An arginine at the edge of a beta sheet was the most distinctive residue of the site, lying where a strand and a helix of the binder both met the target. That target was a STAS/SEC14 domain-containing protein from Alphaproteobacteria, and the starting design was an 83-residue minibinder. All structures and binding outcomes described here were computed, not measured.

Target sequence: MGLSGDLIVARVRGSLTEEEVAIAQQQVLLLLDQTQGSQVLYDVLEMEPPSINLTLAQREHSDQLYRKGVRIAILVPDTRTAFLARLAFGQGDYRVIYNDLAEAIAWLTHGEAK

Starting design: MELEFFARDSGGRLIASLLSGGQYAIIVPDGDEARAKFASAAARRRYRRFFRFFLRFRRRTRRRRLSPRDLLVEFYAEYRRSR

Folding the sequences together gives this model.
């Protein structure tokens, strides 16, 4: 196998249903397994603000990722989306970052041995 | 709603997935377009634009010998600015 610390990028544009949140989670899990990855970037700069119900639905999926030891960055456009992201990702190894891809990558790779 | 996923497989190939309007395509940029399934003409056109963009990017970066991660990061940074 070979690649350690490989990165998964998941980009969302528009609005999501609960079914689509579940589909996105399954795709992320599949890619993590196929790539032996440990880092996920959620780019939600162009996502329509989710409802509270959708945000809470994501919370259970986020817990699955943390059990796999995954580090997460969420790239957000504004403070409202940042708040909802913190609700969605809860208590785990994640960081909310405002429209700065380089900062998100730096966070995801922080602490990697060199 | 659009969901796009980008990763590198264990062989270093770029994997991209696109879900739009309930349609799904798995993209293997180094591979044959015929392996991708398209539920609509619009999905096929988005795949073709994506694939052409990726090929142009690879031509520009081939000599730089980017790591699999750096290739993904640089590709995505450029892709998102154009799309």
């Amino acid at each position: 196998m070979g690649l350690s610390g490989d990165l998964i990028v998941a980009r969302v544009r528009g609005s999501l249903t609960e079914e689509e949140v579940a589909i996105a989670q399954q795709q992320v899990l599949l890619l993590l397994d196929q790539t032996q990855g440990s880092q996920v970037l959620y780019d939600v700069l162009e996502m329509e603000p989710p409802s509270i119900n959708l945000t809470l639905a994501q919370r259970e999926h986020s817990d699955q990722l943390y059990r796999k030891g995954v580090r997460i960055a969420i790239l957000v456009p504004d403070t409202r989306t940042a708040f909802l992201a913190r609700l969605a990702f809860g208590q785990g190894d994640y960081r909310v970052i405002y429209n700065d891809l380089a900062e998100a990558i730096a966070w995801l790779t922080h602490g990697e041995a060199k | 709603m659009e969901l796009e996923f980008f990763a590198r497989d264990s062989g270093g190939r770029l994997i991209a997935s696109l879900l739009s309007g309930g349609q799904y395509a798995i993209i293997v940029p180094d591979g044959d377009e015929a392996r991708a399934k398209f539920a609509s003409a619009a999905a096929r056109r988005r795949y073709r634009r994506f694939f052409r963009f990726f090929l142009r990017f690879r031509r520009r970066t081939r000599r730089r010998r980017l790591s699999p991660r750096d290739l993904l990061v640089e590709f995505y940074a450029e892709y998102r600015r154009s799309r």

The binder's first strand paired with the target strand bearing Val9, that arginine (Arg11) and Arg13, while its second helix lay against target Leu7, Asp43 and Ile105. Each trial mutated the best design so far, called the reference, and was compared with it. Residues below belong to the binder unless marked as the target's.

Trial 1 made Leu3Tyr/Arg80Ser. Leu3, in the first strand, had rested against target Val12, Leu16 and Ala24, and Arg80, in the second helix, had formed a salt bridge with target Asp43. The variant ranked far lower and could not be placed reliably on the target. Tyrosine may have been too bulky for the leucine's hydrophobic niche, but losing the salt bridge could also have been responsible.

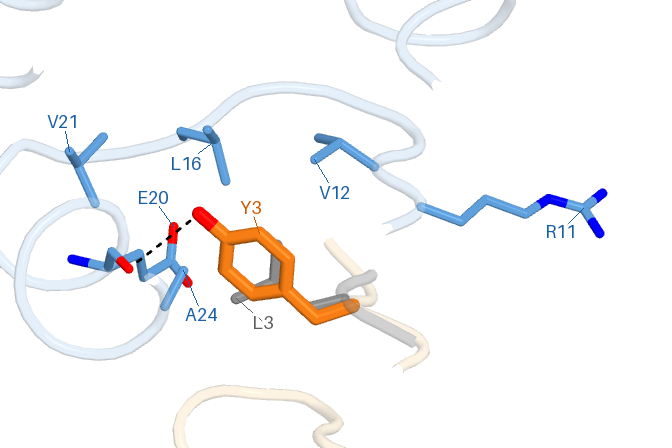
Leu3Tyr near target Val12, Leu16 and Ala24, with the old side chain gray, the new one orange and target residues blue. These views use one predicted model apiece and draw its polar contacts as dashes; the discussion ignores those that don't recur across predictions.

In trial 2, Met1Ile/Tyr24Met changed the N-terminal residue, which touched target Ser15, Leu16 and Glu20, and a third-strand tyrosine with no lasting target contact. The ranking was essentially unchanged, and the reference was kept. Ile1 met the same target residues, while Met24 only grazed target Gln27, suggesting that position 1 could accept another hydrophobic side chain of similar size.

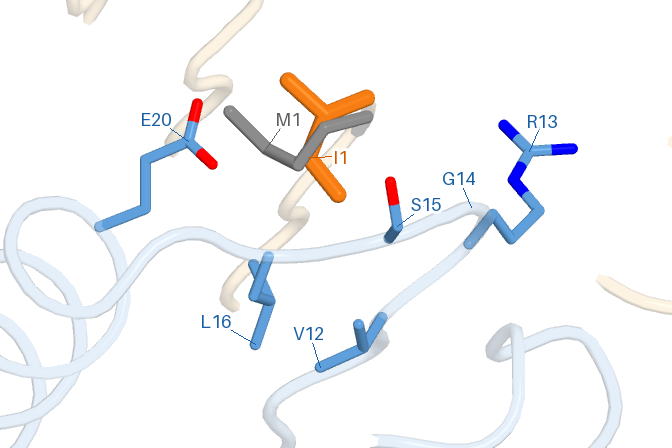
Met1Ile beside target Ser15, Leu16 and Glu20.

Trial 3 tested Glu4His/Ser10Arg. Glu4 had shared a backbone hydrogen bond with target Arg11 and formed salt bridges with both it and target Arg13; Ser10, in a loop, had no stable partner on the target. This pair ranked much lower, with no dependable binding mode. Removing an acid from between two arginines was a plausible cause, though the added Arg10 could have contributed.

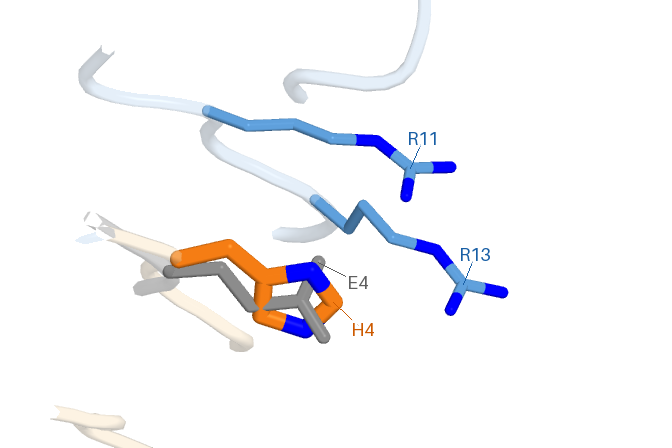
Glu4His with target Arg11 and Arg13.

Met1Glu/Arg80Val, trial 4, replaced the methionine lying on target Ser15, Leu16 and Glu20 and the arginine paired with target Asp43. It ranked far below the reference, and no convincing complex emerged. Target Glu20 may have repelled the new glutamate, and valine could not supply the charge that had complemented the aspartate.

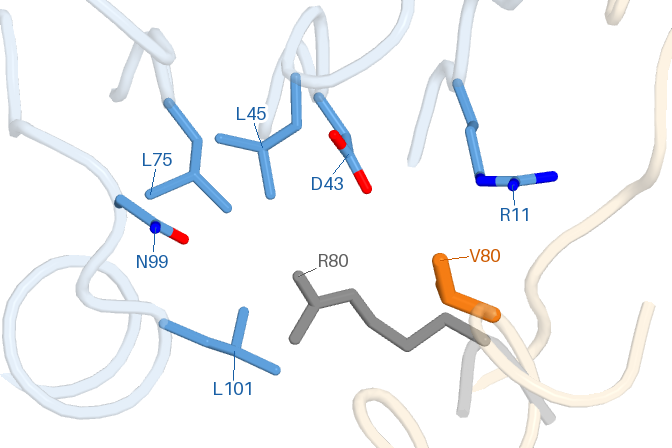
Arg80Val near target Asp43, Leu45 and Leu101.

Trial 5 introduced Phe5Glu/Asp9Lys along the first strand. Phe5 had nestled among target Ala10, Ala24, Gln27, Val28 and Leu31, whereas Asp9 only brushed target Thr35. The design ranked far lower, its position on the target unresolved. Burying a carboxylate in the largely hydrophobic groove between the target's strand and helix seemed the likelier problem.

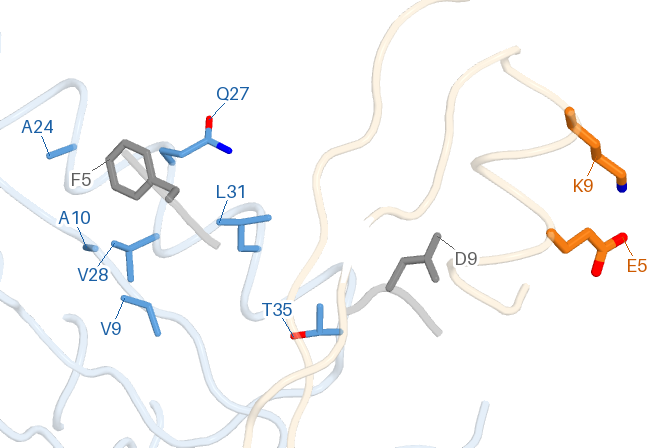
Phe5Glu/Asp9Lys laid onto the earlier pose, with target Ala10, Val28, Leu31 and Thr35.

Trial 6 put Arg69Gln/Val73Gln in the second helix. Arg69 had hydrogen-bonded to target Gln39 and the backbone of target Gly5, touched target Thr109 and formed a salt bridge with target Glu112. Val73 had leaned on target Ile105. The result ranked much lower and gave no trustworthy pose. Glutamine lacks both arginine's charge and valine's hydrophobicity, so either mutation could have loosened the helix's hold.

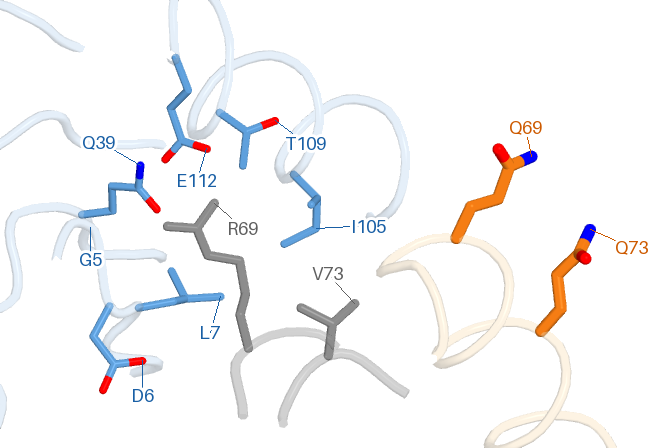
Arg69Gln/Val73Gln laid onto the earlier pose, with target Gln39, Ile105 and Glu112.

Trial 7 combined Glu2Asp/Leu19Phe. Glu2 had held target Arg13 through a backbone hydrogen bond, side-chain packing and a salt bridge, while Leu19, in the second strand, scarcely reached target Ile23. The variant ranked far higher, and both mutations entered the reference. Asp2 kept the same interactions, and Phe19 lay against target Ile23 and Gln27. Nearby, Leu3 exchanged target Leu16 for Ile23, and Ile15 left target Leu31. The ring's fuller coverage of the target helix probably helped, although neither mutation was tested alone.

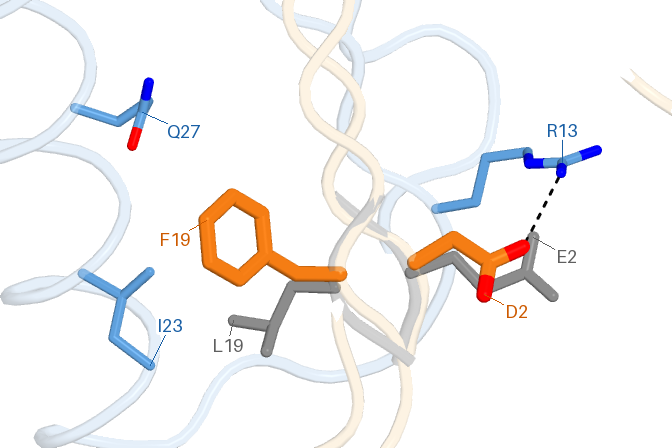
Glu2Asp/Leu19Phe with target Arg13, Ile23 and Gln27.

In trial 8, Met1Tyr/Glu4Asp altered the methionine on target Ser15, Leu16 and Glu20 and the glutamate spanning target Arg11 and Arg13. It ranked lower. Tyr1 no longer touched target Ser15. Asp4 retained the backbone bond and salt bridge to target Arg11, but lost its packing there and the bridge to target Arg13. Aspartate may have been too short to serve both arginines, though the tyrosine could have shared the cost.

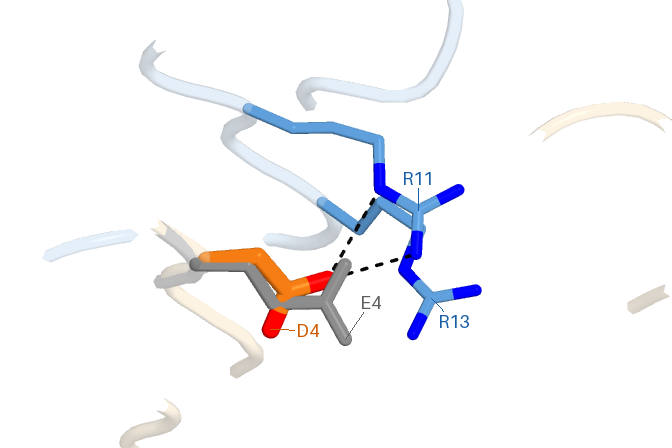
Glu4Asp beside target Arg11 and Arg13.

Trial 9 made Glu4Trp/Arg8His, at residues that had formed salt bridges, Glu4 with target Arg11 and Arg13, and Arg8 with target Asp6. The design ranked far lower. Its pose shifted: the backbone of Trp4 now paired with target Val9, that of Asp2 with target Arg11, and that of His8 with target Ser4. The strand had slid by two residues, suggesting that the original charge pairs helped set its register.

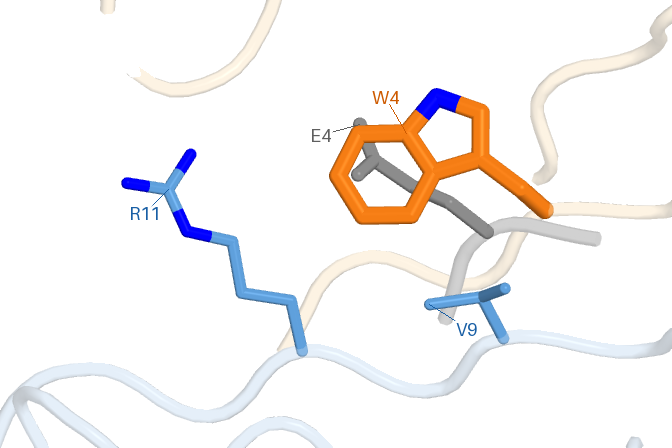
Glu4Trp with target Val9 and Arg11, the old binder laid onto the new pose.

Leu72Ile/Tyr79His followed in trial 10. In the second helix, Leu72 had contacted target Leu7, and Tyr79 had just skimmed target Arg11. This variant ranked far below the reference and lacked a reliable pose. Isoleucine branches closer to the backbone and may have fitted the helix poorly, but these modest contacts did not readily explain so large a drop.

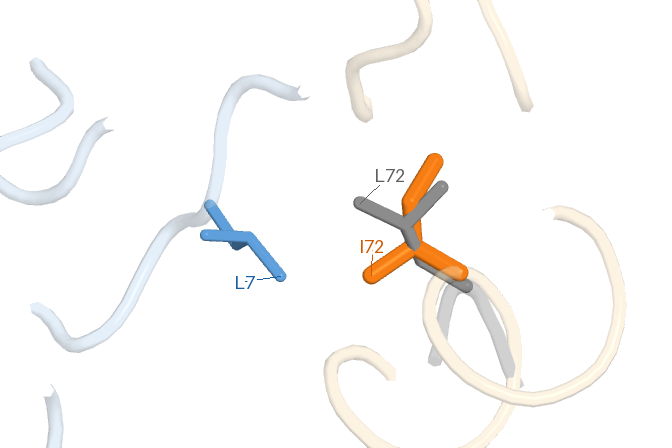
Leu72Ile next to target Leu7.

Trial 11 tested Arg8Ala/Ser10Asp. Arg8 had paired with target Asp6, while Ser10 made no persistent contact. The design ranked much higher and became the reference, carrying both mutations forward. Ala8 lightly touched target Gly5, Leu7 and Thr35, and Asp10 grazed target Ser4 and Thr35. Elsewhere, Leu72 gained target Val9 and Tyr76 gained target Leu101, while Leu3 lost target Ala24 and Phe5 lost target Leu31. Arg46 also no longer sat near the like-charged target Arg13. The new side chains' faint contacts explained little; a subtle resettling of the interface or the binder's reduced positive charge may have mattered more.

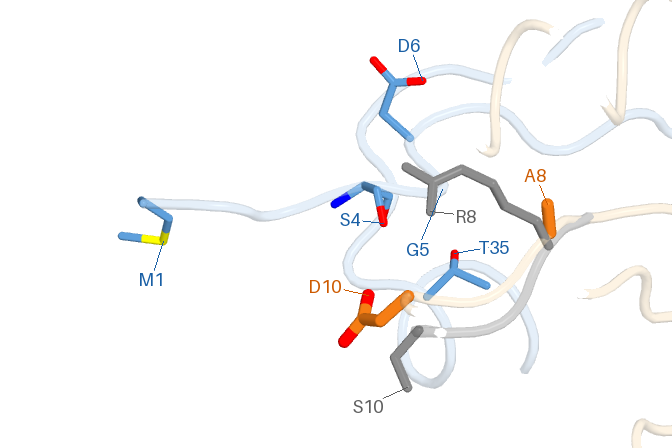
Arg8Ala/Ser10Asp near target Ser4, Gly5, Asp6 and Thr35.

Trial 12 introduced Phe19Tyr/Leu72Met. Phe19 had covered target Ile23 and Gln27, and Leu72 had sat on target Leu7 and Val9. The pair ranked far lower. Tyr19 touched target Glu20 and Ile23, giving up Gln27, and Met72 kept only target Val9. The added hydroxyl may have displaced the ring, and unbranched methionine may have filled the leucine's space less well.

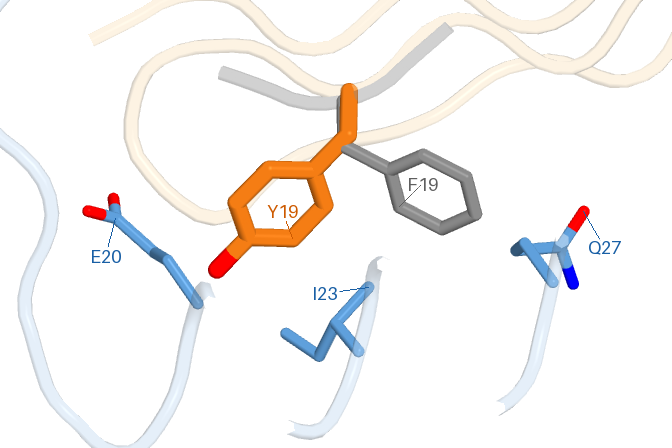
Phe19Tyr with target Glu20, Ile23 and Gln27.

In trial 13, Met1Asp/Leu3His replaced Met1, by then against target Gly14, Ser15 and Glu20, and Leu3, against target Val12, Glu20 and Ile23. The variant ranked much lower, with no credible placement. An acid near target Glu20 could have been repelled, as suspected in trial 4, and polar histidine was probably a poor substitute for leucine.

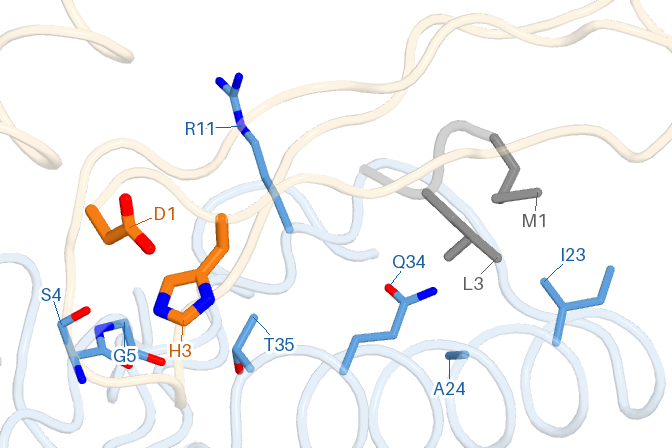
Met1Asp/Leu3His laid onto the earlier pose, with target Arg11, Ile23 and Ala24 among the residues drawn.

Trial 14, Met1Val/Asp2Glu, shortened the side chain on target Gly14, Ser15 and Glu20 and restored the original glutamate opposite target Arg13. It ranked lower than the reference. Val1 touched target Ser15, Leu16 and Glu20. Glu2 kept the backbone bond and salt bridge but no longer lay against the arginine. Leu3 also lost target Glu20 and Ile23, and Phe19 lost target Gln27, so small N-terminal changes may have disturbed packing along the target helix.

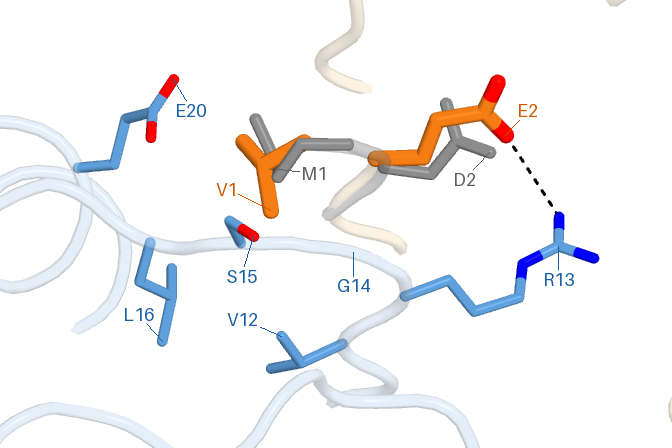
Met1Val/Asp2Glu with target Arg13, Ser15, Leu16 and Glu20.

Glu4Trp/Phe19Ala made up trial 15. Glu4 had bridged target Arg11 and Arg13, and Phe19 had rested on target Ile23 and Gln27. The design ranked far lower. Trp4 kept the backbone bond to target Arg11 this time but had no salt bridges, and Ala19 made no lasting contact. Strand pairing in the original register apparently could not make up for losing both the acid and the Phe19 ring.

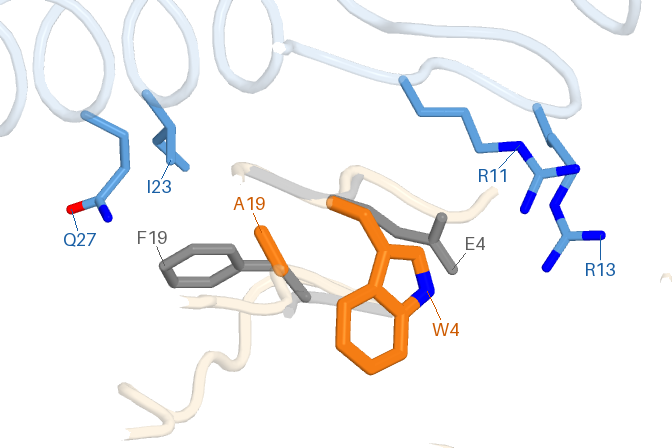
Glu4Trp/Phe19Ala with target Arg11, Arg13, Ile23 and Gln27.

Trial 16 tested Leu3His/Asp9Pro. Leu3 had lain among target Val12, Glu20 and Ile23, while Asp9 only brushed target Gly5 and Thr35. It ranked far lower, and no well-defined complex was predicted. Histidine again put a polar ring at a largely hydrophobic contact, and proline may have distorted the end of the strand.

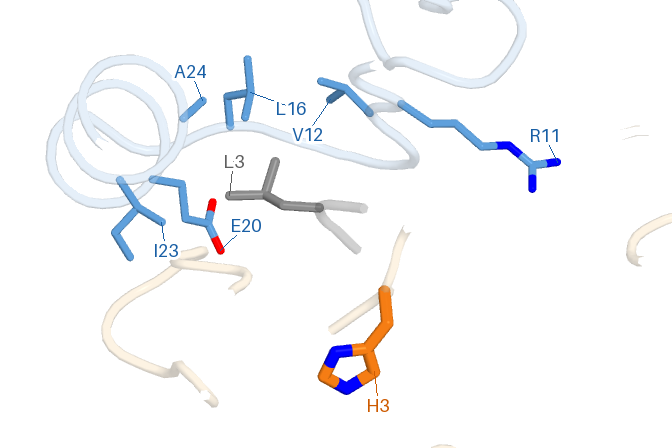
Leu3His laid onto the earlier pose, near target Val12, Glu20 and Ile23.

Trial 17 made Leu3His/Ala7Pro, changing the same leucine and an alanine in light contact with target Leu7, Ile8, Leu31 and Thr35. This too ranked much lower and could not be positioned with confidence. Histidine at position 3 was a recurring suspect, but proline, which lacks a backbone amide hydrogen, could have disrupted the strand by itself.

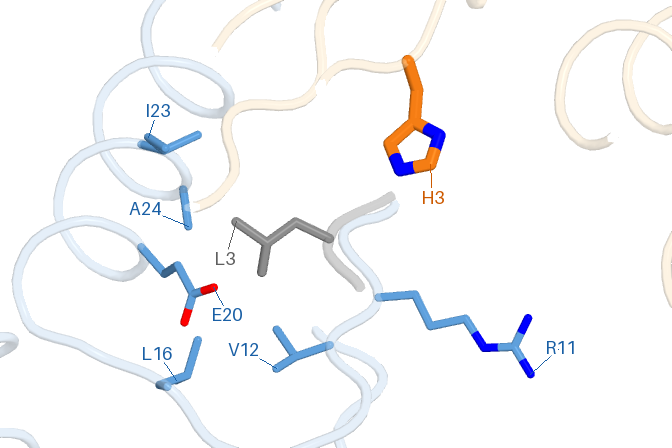
Leu3His on the earlier pose, with target Val12, Leu16 and Ala24.

In trial 18, Leu3Tyr/Phe5Ser replaced the leucine on target Val12, Glu20 and Ile23 and the phenylalanine on target Ala10, Ala24, Gln27 and Val28. The variant ranked far below the reference, without a dependable pose. Tyrosine may have crowded one part of the groove while serine left the other empty.

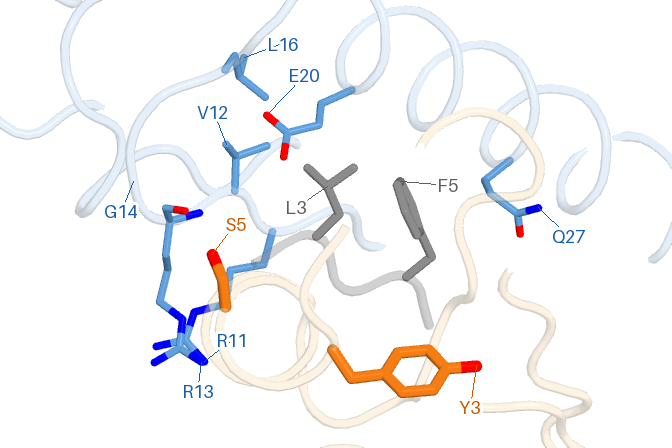
Leu3Tyr/Phe5Ser laid onto the earlier pose, with target Val12, Glu20 and Gln27.

The best design overall came from trial 11 and carried Glu2Asp/Arg8Ala/Ser10Asp/Leu19Phe. It ranked far higher than the start, and its interface was predicted with confidence.

Final design: MDLEFFAADDGGRLIASLFSGGQYAIIVPDGDEARAKFASAAARRRYRRFFRFFLRFRRRTRRRRLSPRDLLVEFYAEYRRSR

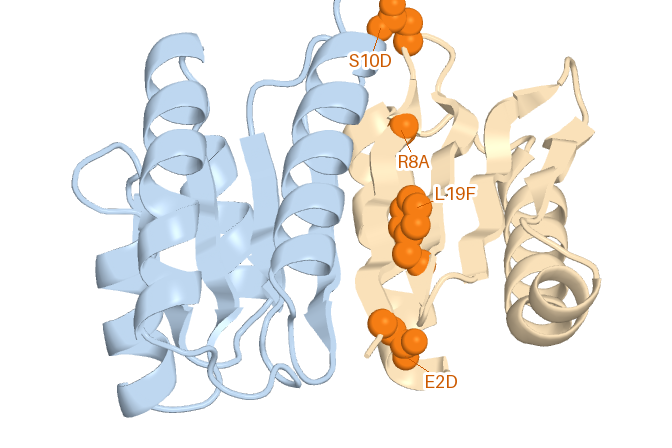
The whole final complex, with the target pale blue, the binder pale orange and side chains differing from the start as orange spheres.

The predictions favored a binder strand paired through positions 2, 4 and 6 with target Arg13, Arg11 and Val9. Acids suited the arginines: aspartate at 2 and glutamate at 4, the latter long enough to reach both. On the strand's other face, Leu3 and Phe5 filled the hydrophobic groove, with Phe19 covering the adjacent target helix and Ser17 hydrogen-bonding to target Gln27. Methionine or isoleucine served at position 1, and Ala8 with Asp10 was favored as a pair. In the second helix, the preferred design kept hydrophobic Leu72 and Val73, Tyr76 and Arg80 at target Asp43, and Arg69 at target Asp6 and Gln39.

Because mutations always came in pairs, these single-position preferences remained inferences. With that limit, the predictions favored avoiding an acid at position 1, polar or bulkier rings at 3, loss of the glutamate at 4, polar residues at 5, tyrosine or alanine at 19, proline in the pairing strand, and replacement of the helix's contact residues, even by similar side chains.